Interviewer: The target is glutathione peroxidase from Solanales: MGASKSVPQKSIHEFTVKDIKGKDVDLSMYKGNVLLVVNVASKCGFTSTNYTQLTQLYNQYKDKGFEVLAFPCNQFLKQEPGTSQEAQEFACTRFQAEYPIFQKVRVNGPDTAPVYKFLKASKRGFLGSRIKWNFTKFLVDKDGKVIHRYGSTTPPLSIKADIEKAISEN

The starting minibinder is: GIDQQIREVERQLRDDAELLARSLRKLKRLKRIIRNNEEFDGDGDPSEVLHNHTIDIRHLKRQMRQNRRRLRRLRRQQRRQ

Predicted complex (target, then binder):
């Protein structure tokens, strides 16, 4: 057996995350879907715009092999201070978020969630790996490869063309 | 209808005003931390965080201005009916 050294994981589908109740969710269940992966917060100036438009994207593309994966994160000025359940309730009741909202994670530092270590490593070069603010977005193709990264100021609806291209390419 | 749309915009403006007040308090605290060279208990360089938070606040203010405009239009429409 020759696979003795560590090899960077090549697909988001190799990761397990936790839902708001702490139950394991194997991301291989999303094989064949284009994914928009977003760290979210309820107390940010970008919150209303991002949640509104994430819900619009989800509703427009959910039956075409598209999913939004939202991860609450409190690392940016503690703008997501509550529990994972409170974060999900906020998004659901205020913005009709029917896409998955997972257990809160860290996205920077030594306790970065493994899925975020993968996402950050997938964008090399001049973009820098560190997540810089709330509502940083990663577009992931049907094979689980990261194809684009967007900052907090990029509104979700501006990503539509990239989503449509990713849906049609496989 | 019009009445429901007005109530929704009014609620959004109230929520945004509360958020703006909280955000301005955090901005003031962050400026104090930088000015006094205090230890920053947060992610990232304090100057970078200040920059990002200022952009947040600017966006929130823009959103509130848009919603105030929308509320005025809805109220004019309501008066015509």
């Amino acid at each position: 057996m020759g696979a003795s050294k560590s090899v960077p994981q090549k697909s988001i589908h190799e990761f397990t995350v936790k839902d708001i109740k702490g139950k394991d969710v194997d991301l291989s269940m999303y094989k064949g879907n284009v994914l928009l992966v977003v760290n979210v917060a309820s107390k940010c100036g970008f919150t209303s715009t991002n949640y509104t438009q994430l819900t619009q994207l989800y509703n427009q593309y959910k039956d075409k092999g598209f999913e939004v994966l939202a991860f609450p994160c409190n690392q940016f000025l503690k703008q997501e201070p509550g529990t994972s359940q409170e974060a999900q309730e906020f998004a659901c009741t205020r913005f009709q978020a029917e896409y998955p909202i997972f257990q809160k994670v860290r996205v920077n530092g030594p306790d970065t969630a493994p899925v975020y270590k993968f996402l950050k490593a997938s964008k090399r070069g001049f973009l820098g790996s560190r997540i810089k603010w709330n509502f940083t977005k990663f577009l992931v193709d049907k094979d689980g490869k990261v194809i684009h990264r967007y900052g907090s100021t990029t509104p979700p609806l501006s990503i539509k063309a990239d989503i449509e291209k990713a849906i049609s390419e496989n | 209808g019009i009445d429901q749309q007005i109530r929704e915009v009014e609620r959004q403006l109230r929520d945004d005003a509360e958020l703006l007040a909280r955000s301005l308090r955090k901005l003031k605290r962050l400026k104090r931390i930088i000015r006094n060279n205090e230890e920053f208990d947060g992610d990232g360089d304090p100057s970078e965080v200040l920059h990002n938070h200022t952009i947040d606040i600017r966006h929130l203010k823009r959103q509130m201005r848009q919603n105030r405009r929308r509320l005025r239009r809805l109220r004019r429409q309501q008066r015509r009916q």

Designer: Every structure and binding effect described here is a computational prediction, not a measurement.

Interviewer: What does N52Y do, in the binder's second helix?

Designer: Predicted affinity increases. N52 lies against target W133 and hydrogen-bonds to the backbone of target K132. Tyrosine gives up that bond but rests against both residues, and its broad ring probably suits the tryptophan and the lysine's hydrocarbon stem. Elsewhere, binder D43 trades its contact with target N108 for a salt bridge to R106. This mutant becomes the parent sequence.

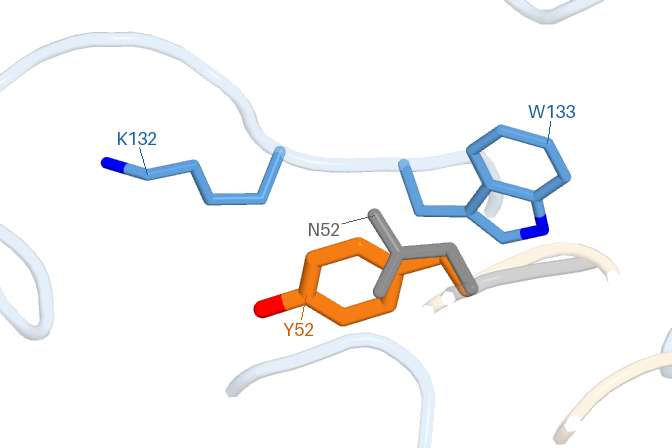
N52Y beside target K132 and W133, with the old side chain gray, the new one orange and target residues blue. These views use one predicted model apiece and draw its polar contacts as dashes; a bond that most other predictions lack is treated as absent in the text.

Interviewer: What about Y52N/H53L?

Designer: It comes out far behind in the prediction. Position 52 returns to its earlier contacts, and L53 meets target L77 and W133 as histidine does. Binder D56 loses hydrogen bonds to target Q79 and the F46 backbone. The drop seems larger than undoing the tyrosine would explain, so leucine may add a cost of its own. The parent sequence stays.

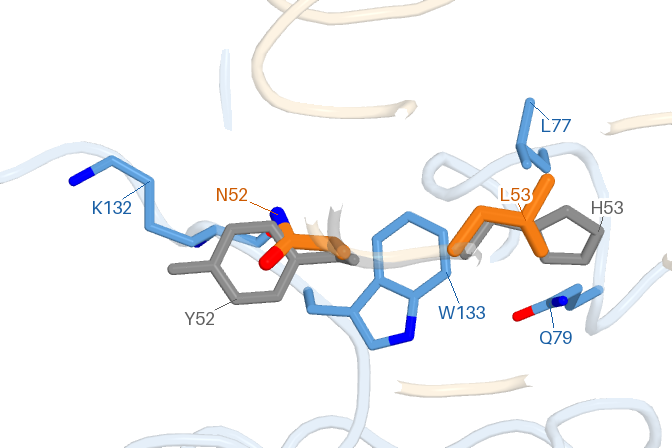
Y52N/H53L with target L77, Q79, K132 and W133.

Interviewer: In the first helix, how does R11K fare?

Designer: It is predicted to be tolerated, with no gain. Binder R11 leans against target R94, although both are positively charged. Lysine loses that close contact but leaves a like charge nearby, so any repulsion presumably remains. The parent sequence keeps arginine.

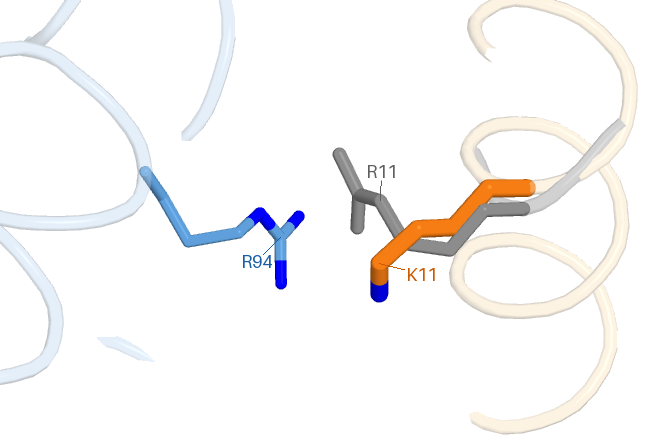
R11K near target R94.

Interviewer: And R11N?

Designer: The predicted effect is neutral. Asparagine removes the charge next to target R94 and makes no lasting contact with the target. Taken with the lysine result, this suggests that position 11 contributes little either way. R11 stays.

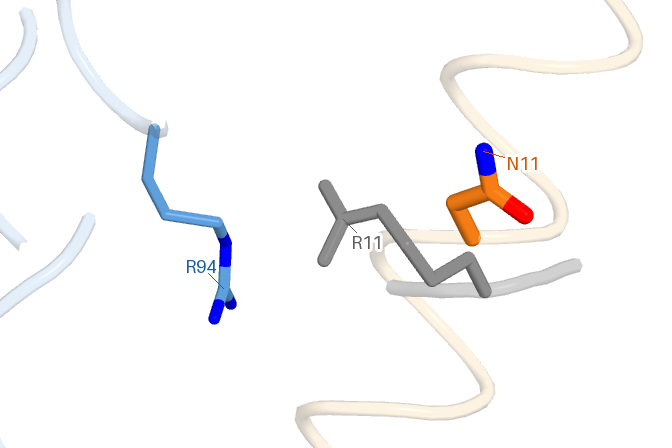
R11N near target R94.

Interviewer: What happens with D43E, in the binder's loop?

Designer: Predicted affinity is essentially unchanged. Both acids sit against target Q75, hydrogen-bond to it and form a salt bridge with target R106. The loop apparently accommodates the extra carbon without profiting from it, and the substitution is not kept.

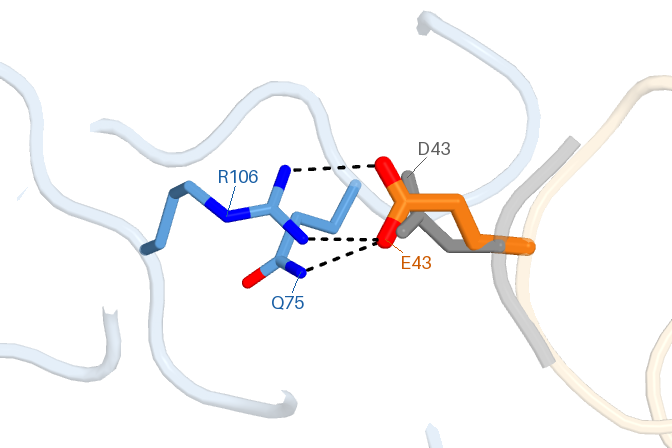
D43E with target Q75 and R106.

Interviewer: How about D15E/D56L?

Designer: This pair is predicted to be severely damaging. In the parent sequence, D15 forms a salt bridge with target R94. D56, in the second helix, nestles against target C44, G45 and F46, hydrogen-bonding to the backbone of the latter two and to Q79. The mutant cannot be placed reliably on the target, so its contacts are unknown. Leucine's side chain cannot make those hydrogen bonds, which makes it the likelier culprit, but D15E is not cleared. Both are dropped.

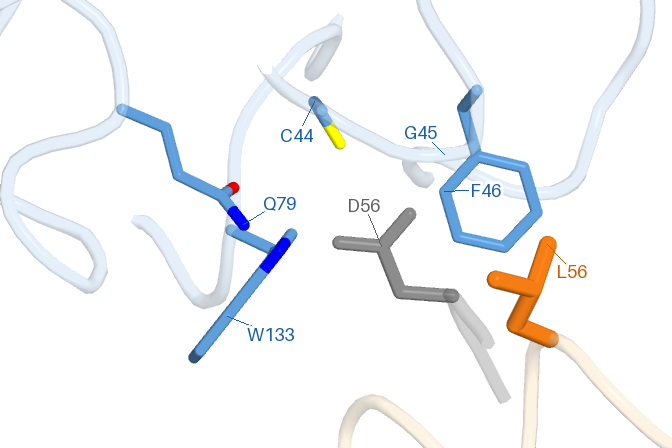
D56L with target C44, G45, F46, Q79 and W133.

Interviewer: What does Y52K give?

Designer: Predicted affinity decreases sharply. The binder shifts on the target, and where tyrosine covers target K132 and W133, lysine only grazes target K43. The salt bridge from binder D43 to target R106 also goes. A flexible positive side chain is probably a poor replacement for a ring here, especially beside the target's own lysine. Y52 stays.

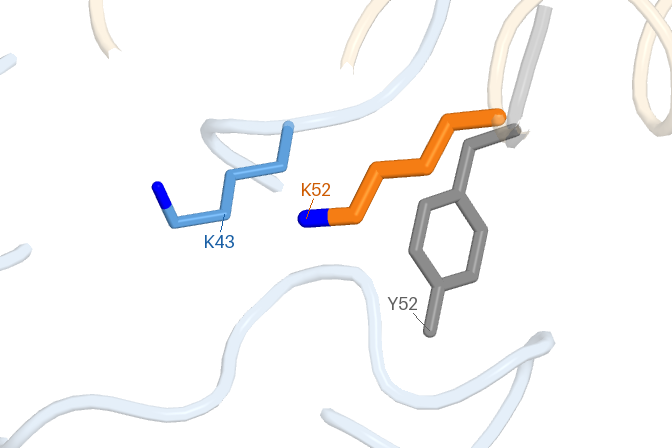
Y52K near target K43, with the old binder laid onto the new pose.

Interviewer: And Y52F?

Designer: It comes out level in the prediction. Phenylalanine lies against target K132 and W133 just as tyrosine does. Binder R22 and K26 lose their snug contacts with target K43 and L77, at no evident cost. Since the substitution removes only a hydroxyl, the ring appears to be what counts. The parent sequence retains tyrosine.

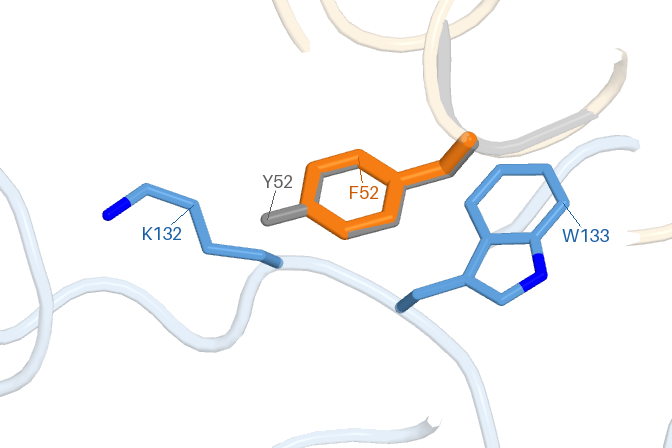
Y52F with target K132 and W133.

Interviewer: What about L19I, in the first helix?

Designer: The predicted effect is negligible. Either hydrophobic side chain rests against target K43. Binder D56 exchanges its hydrogen bonds to target Q79 and the F46 backbone for one to W133, and binder L60 settles against target G45. These adjustments bring no net advantage, so L19 remains.

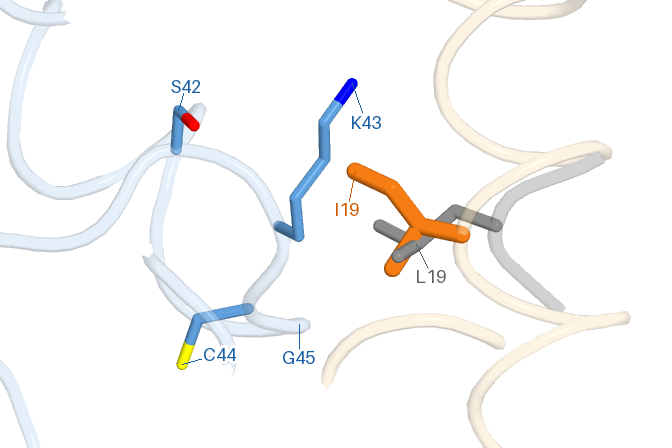
L19I with target S42, K43, C44 and G45.

Interviewer: How does H53W/D56G do?

Designer: The predicted effect is strongly negative. W53 keeps histidine's contacts with target L77 and W133 and also reaches Q79. G56, however, scarcely brushes target G45 and F46, and the aspartate's hydrogen bonds are gone. Glycine also tends to destabilize helices. Losing D56 is a plausible cause, though the bulky tryptophan could contribute too. Neither is carried forward.

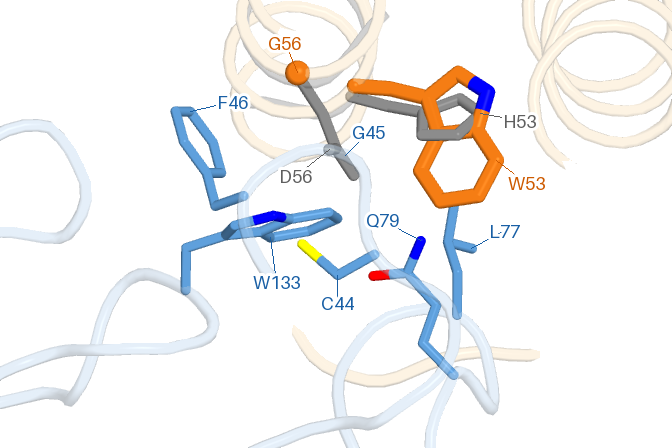
H53W/D56G with target C44, G45, F46, L77, Q79 and W133.

Interviewer: What comes of Y52L/H59N?

Designer: The mutant comes out behind in the prediction. L52 still touches target K132 and W133, but without an aromatic face. H59, farther along the second helix, lies against target F46 and T49 and hydrogen-bonds to T49. Asparagine keeps the F46 contact but leaves T49, bonding to the target's G45 backbone instead. Either lost ring could account for the decline, and the parent sequence keeps both.

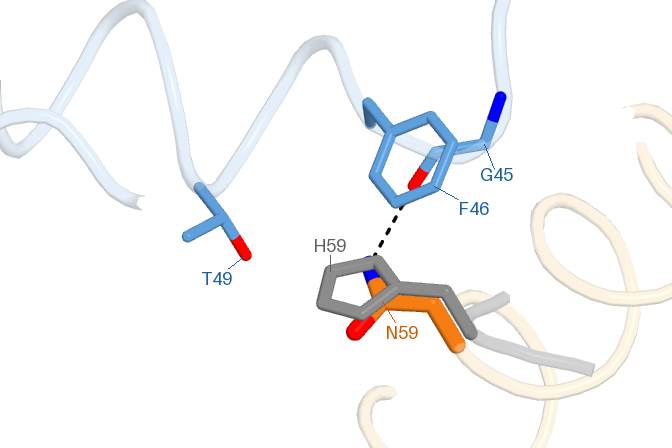
H59N with target G45, F46 and T49.

Interviewer: And L19K/L60I?

Designer: Predicted affinity decreases a great deal. K19 leaves leucine's partner, target K43, to sit against C44 and hydrogen-bond to its backbone. I60 fits closer to target G45 than leucine does. Meanwhile, binder D56 loses its contact with C44 and its bond to the G45 backbone. A new positive charge near K43, or crowding around D56, may outweigh the added contacts, but the substitutions cannot be judged separately. Both are discarded.

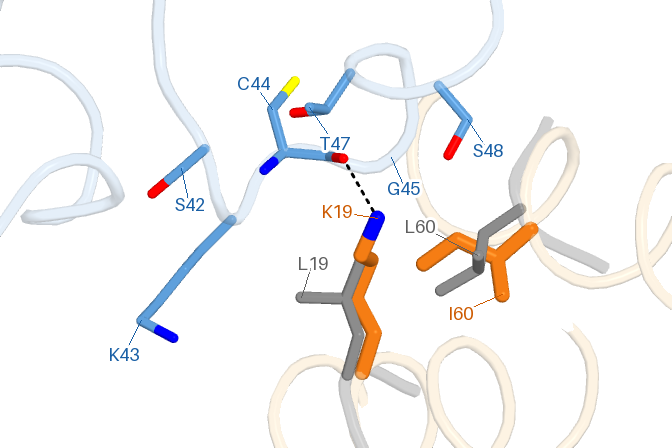
L19K/L60I with target S42, K43, C44, G45, T47 and S48.

Interviewer: What does H53F/I55L do, in the second helix?

Designer: It is predicted to be advantageous. F53 meets the same target residues as histidine, L77 and W133, and its nonpolar ring may match them better while being less bulky than tryptophan. L55 only skims target F46 and T153, whereas isoleucine rests firmly on F46. Binder F40 gains contact with L77 and D56 gains a hydrogen bond to W133, but each of those also appears in mutants that do not improve. The contacts do not settle which substitution helps, and both enter the new parent sequence.

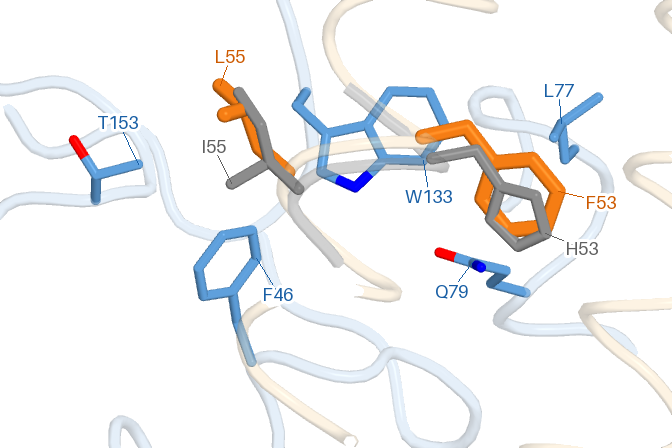
H53F/I55L with target F46, L77, Q79, W133 and T153.

Interviewer: How does E48V/Q63T compare with that?

Designer: Predicted affinity holds steady. In the second helix, E48 forms salt bridges with target R130 and K132, and Q63 hydrogen-bonds to target T49. Valine and threonine give these up, keeping only faint contact with K132 and with S48 and T49, respectively. Binder D43 switches its salt bridge from R106 to R130, which may compensate. The parent sequence is unchanged.

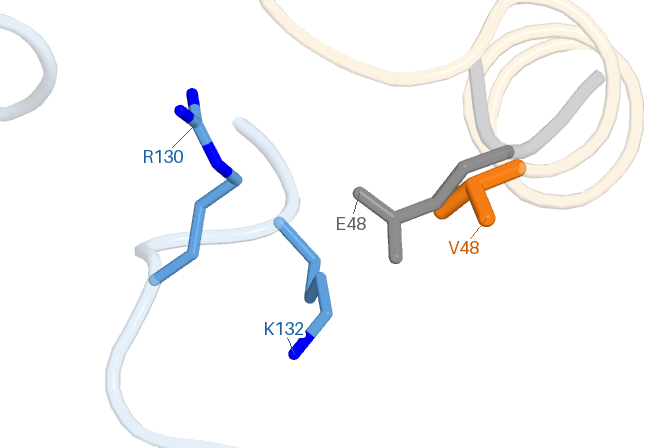
E48V with target R130 and K132.

Interviewer: And E48D/Q63V?

Designer: This is predicted to be tolerated, without improvement. The shorter D48 keeps the salt bridge to target K132 but loses R130. V63 lacks glutamine's hydrogen bond and only lightly meets target S48 and T49. The lost interactions seem dispensable, perhaps because water competes for them. Neither substitution is kept.

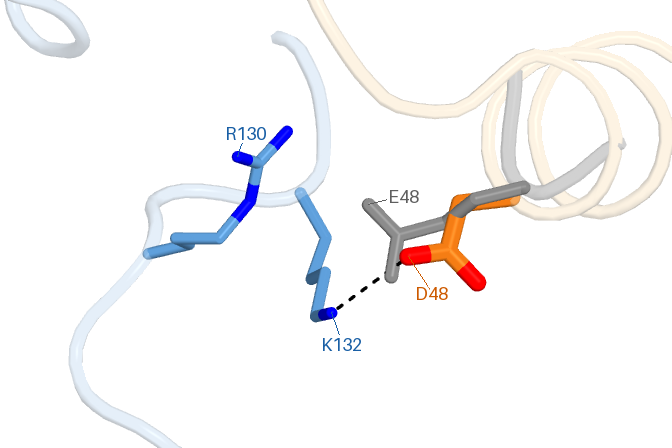
E48D with target R130 and K132.

Interviewer: Which design is best overall?

Designer: The one carrying N52Y/H53F/I55L, which comes out far ahead of the start in the prediction and has a confidently modelled interface. Its sequence is: GIDQQIREVERQLRDDAELLARSLRKLKRLKRIIRNNEEFDGDGDPSEVLHYFTLDIRHLKRQMRQNRRRLRRLRRQQRRQ

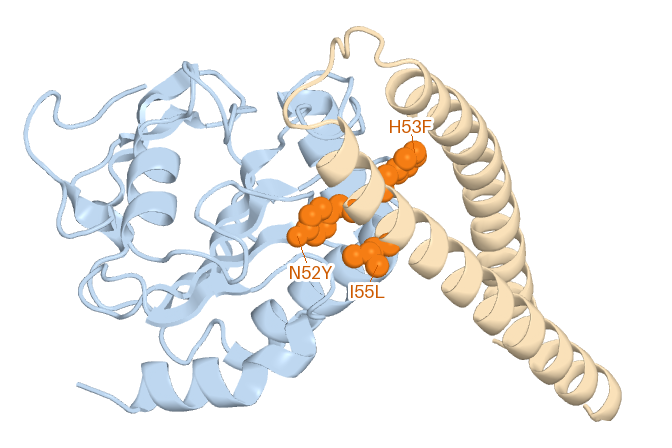
The final complex, with the target pale blue, the binder pale orange and side chains that differ from the start as orange spheres.

Interviewer: What does this target want from a binder?

Designer: The predictions favor a second helix that covers target W133 and L77 with aromatic rings: tyrosine or phenylalanine at binder position 52 and phenylalanine at 53, supported by the hydrophobic V49 and F40. L55 accompanies F53, though its own value is unresolved. They also favor keeping the small, acidic D56, which hydrogen-bonds to the target's G45 backbone, Q79 and W133, and H59 against F46 and T49. The evidence for those two comes from paired substitutions.

There is more freedom at binder positions 11, 48 and 63. Either acid suits 43, and leucine or isoleucine suits 19. The predictions argue against lysine or asparagine at 52 and, less certainly, against leucine at 53, leucine or glycine at 56, and L19K together with L60I.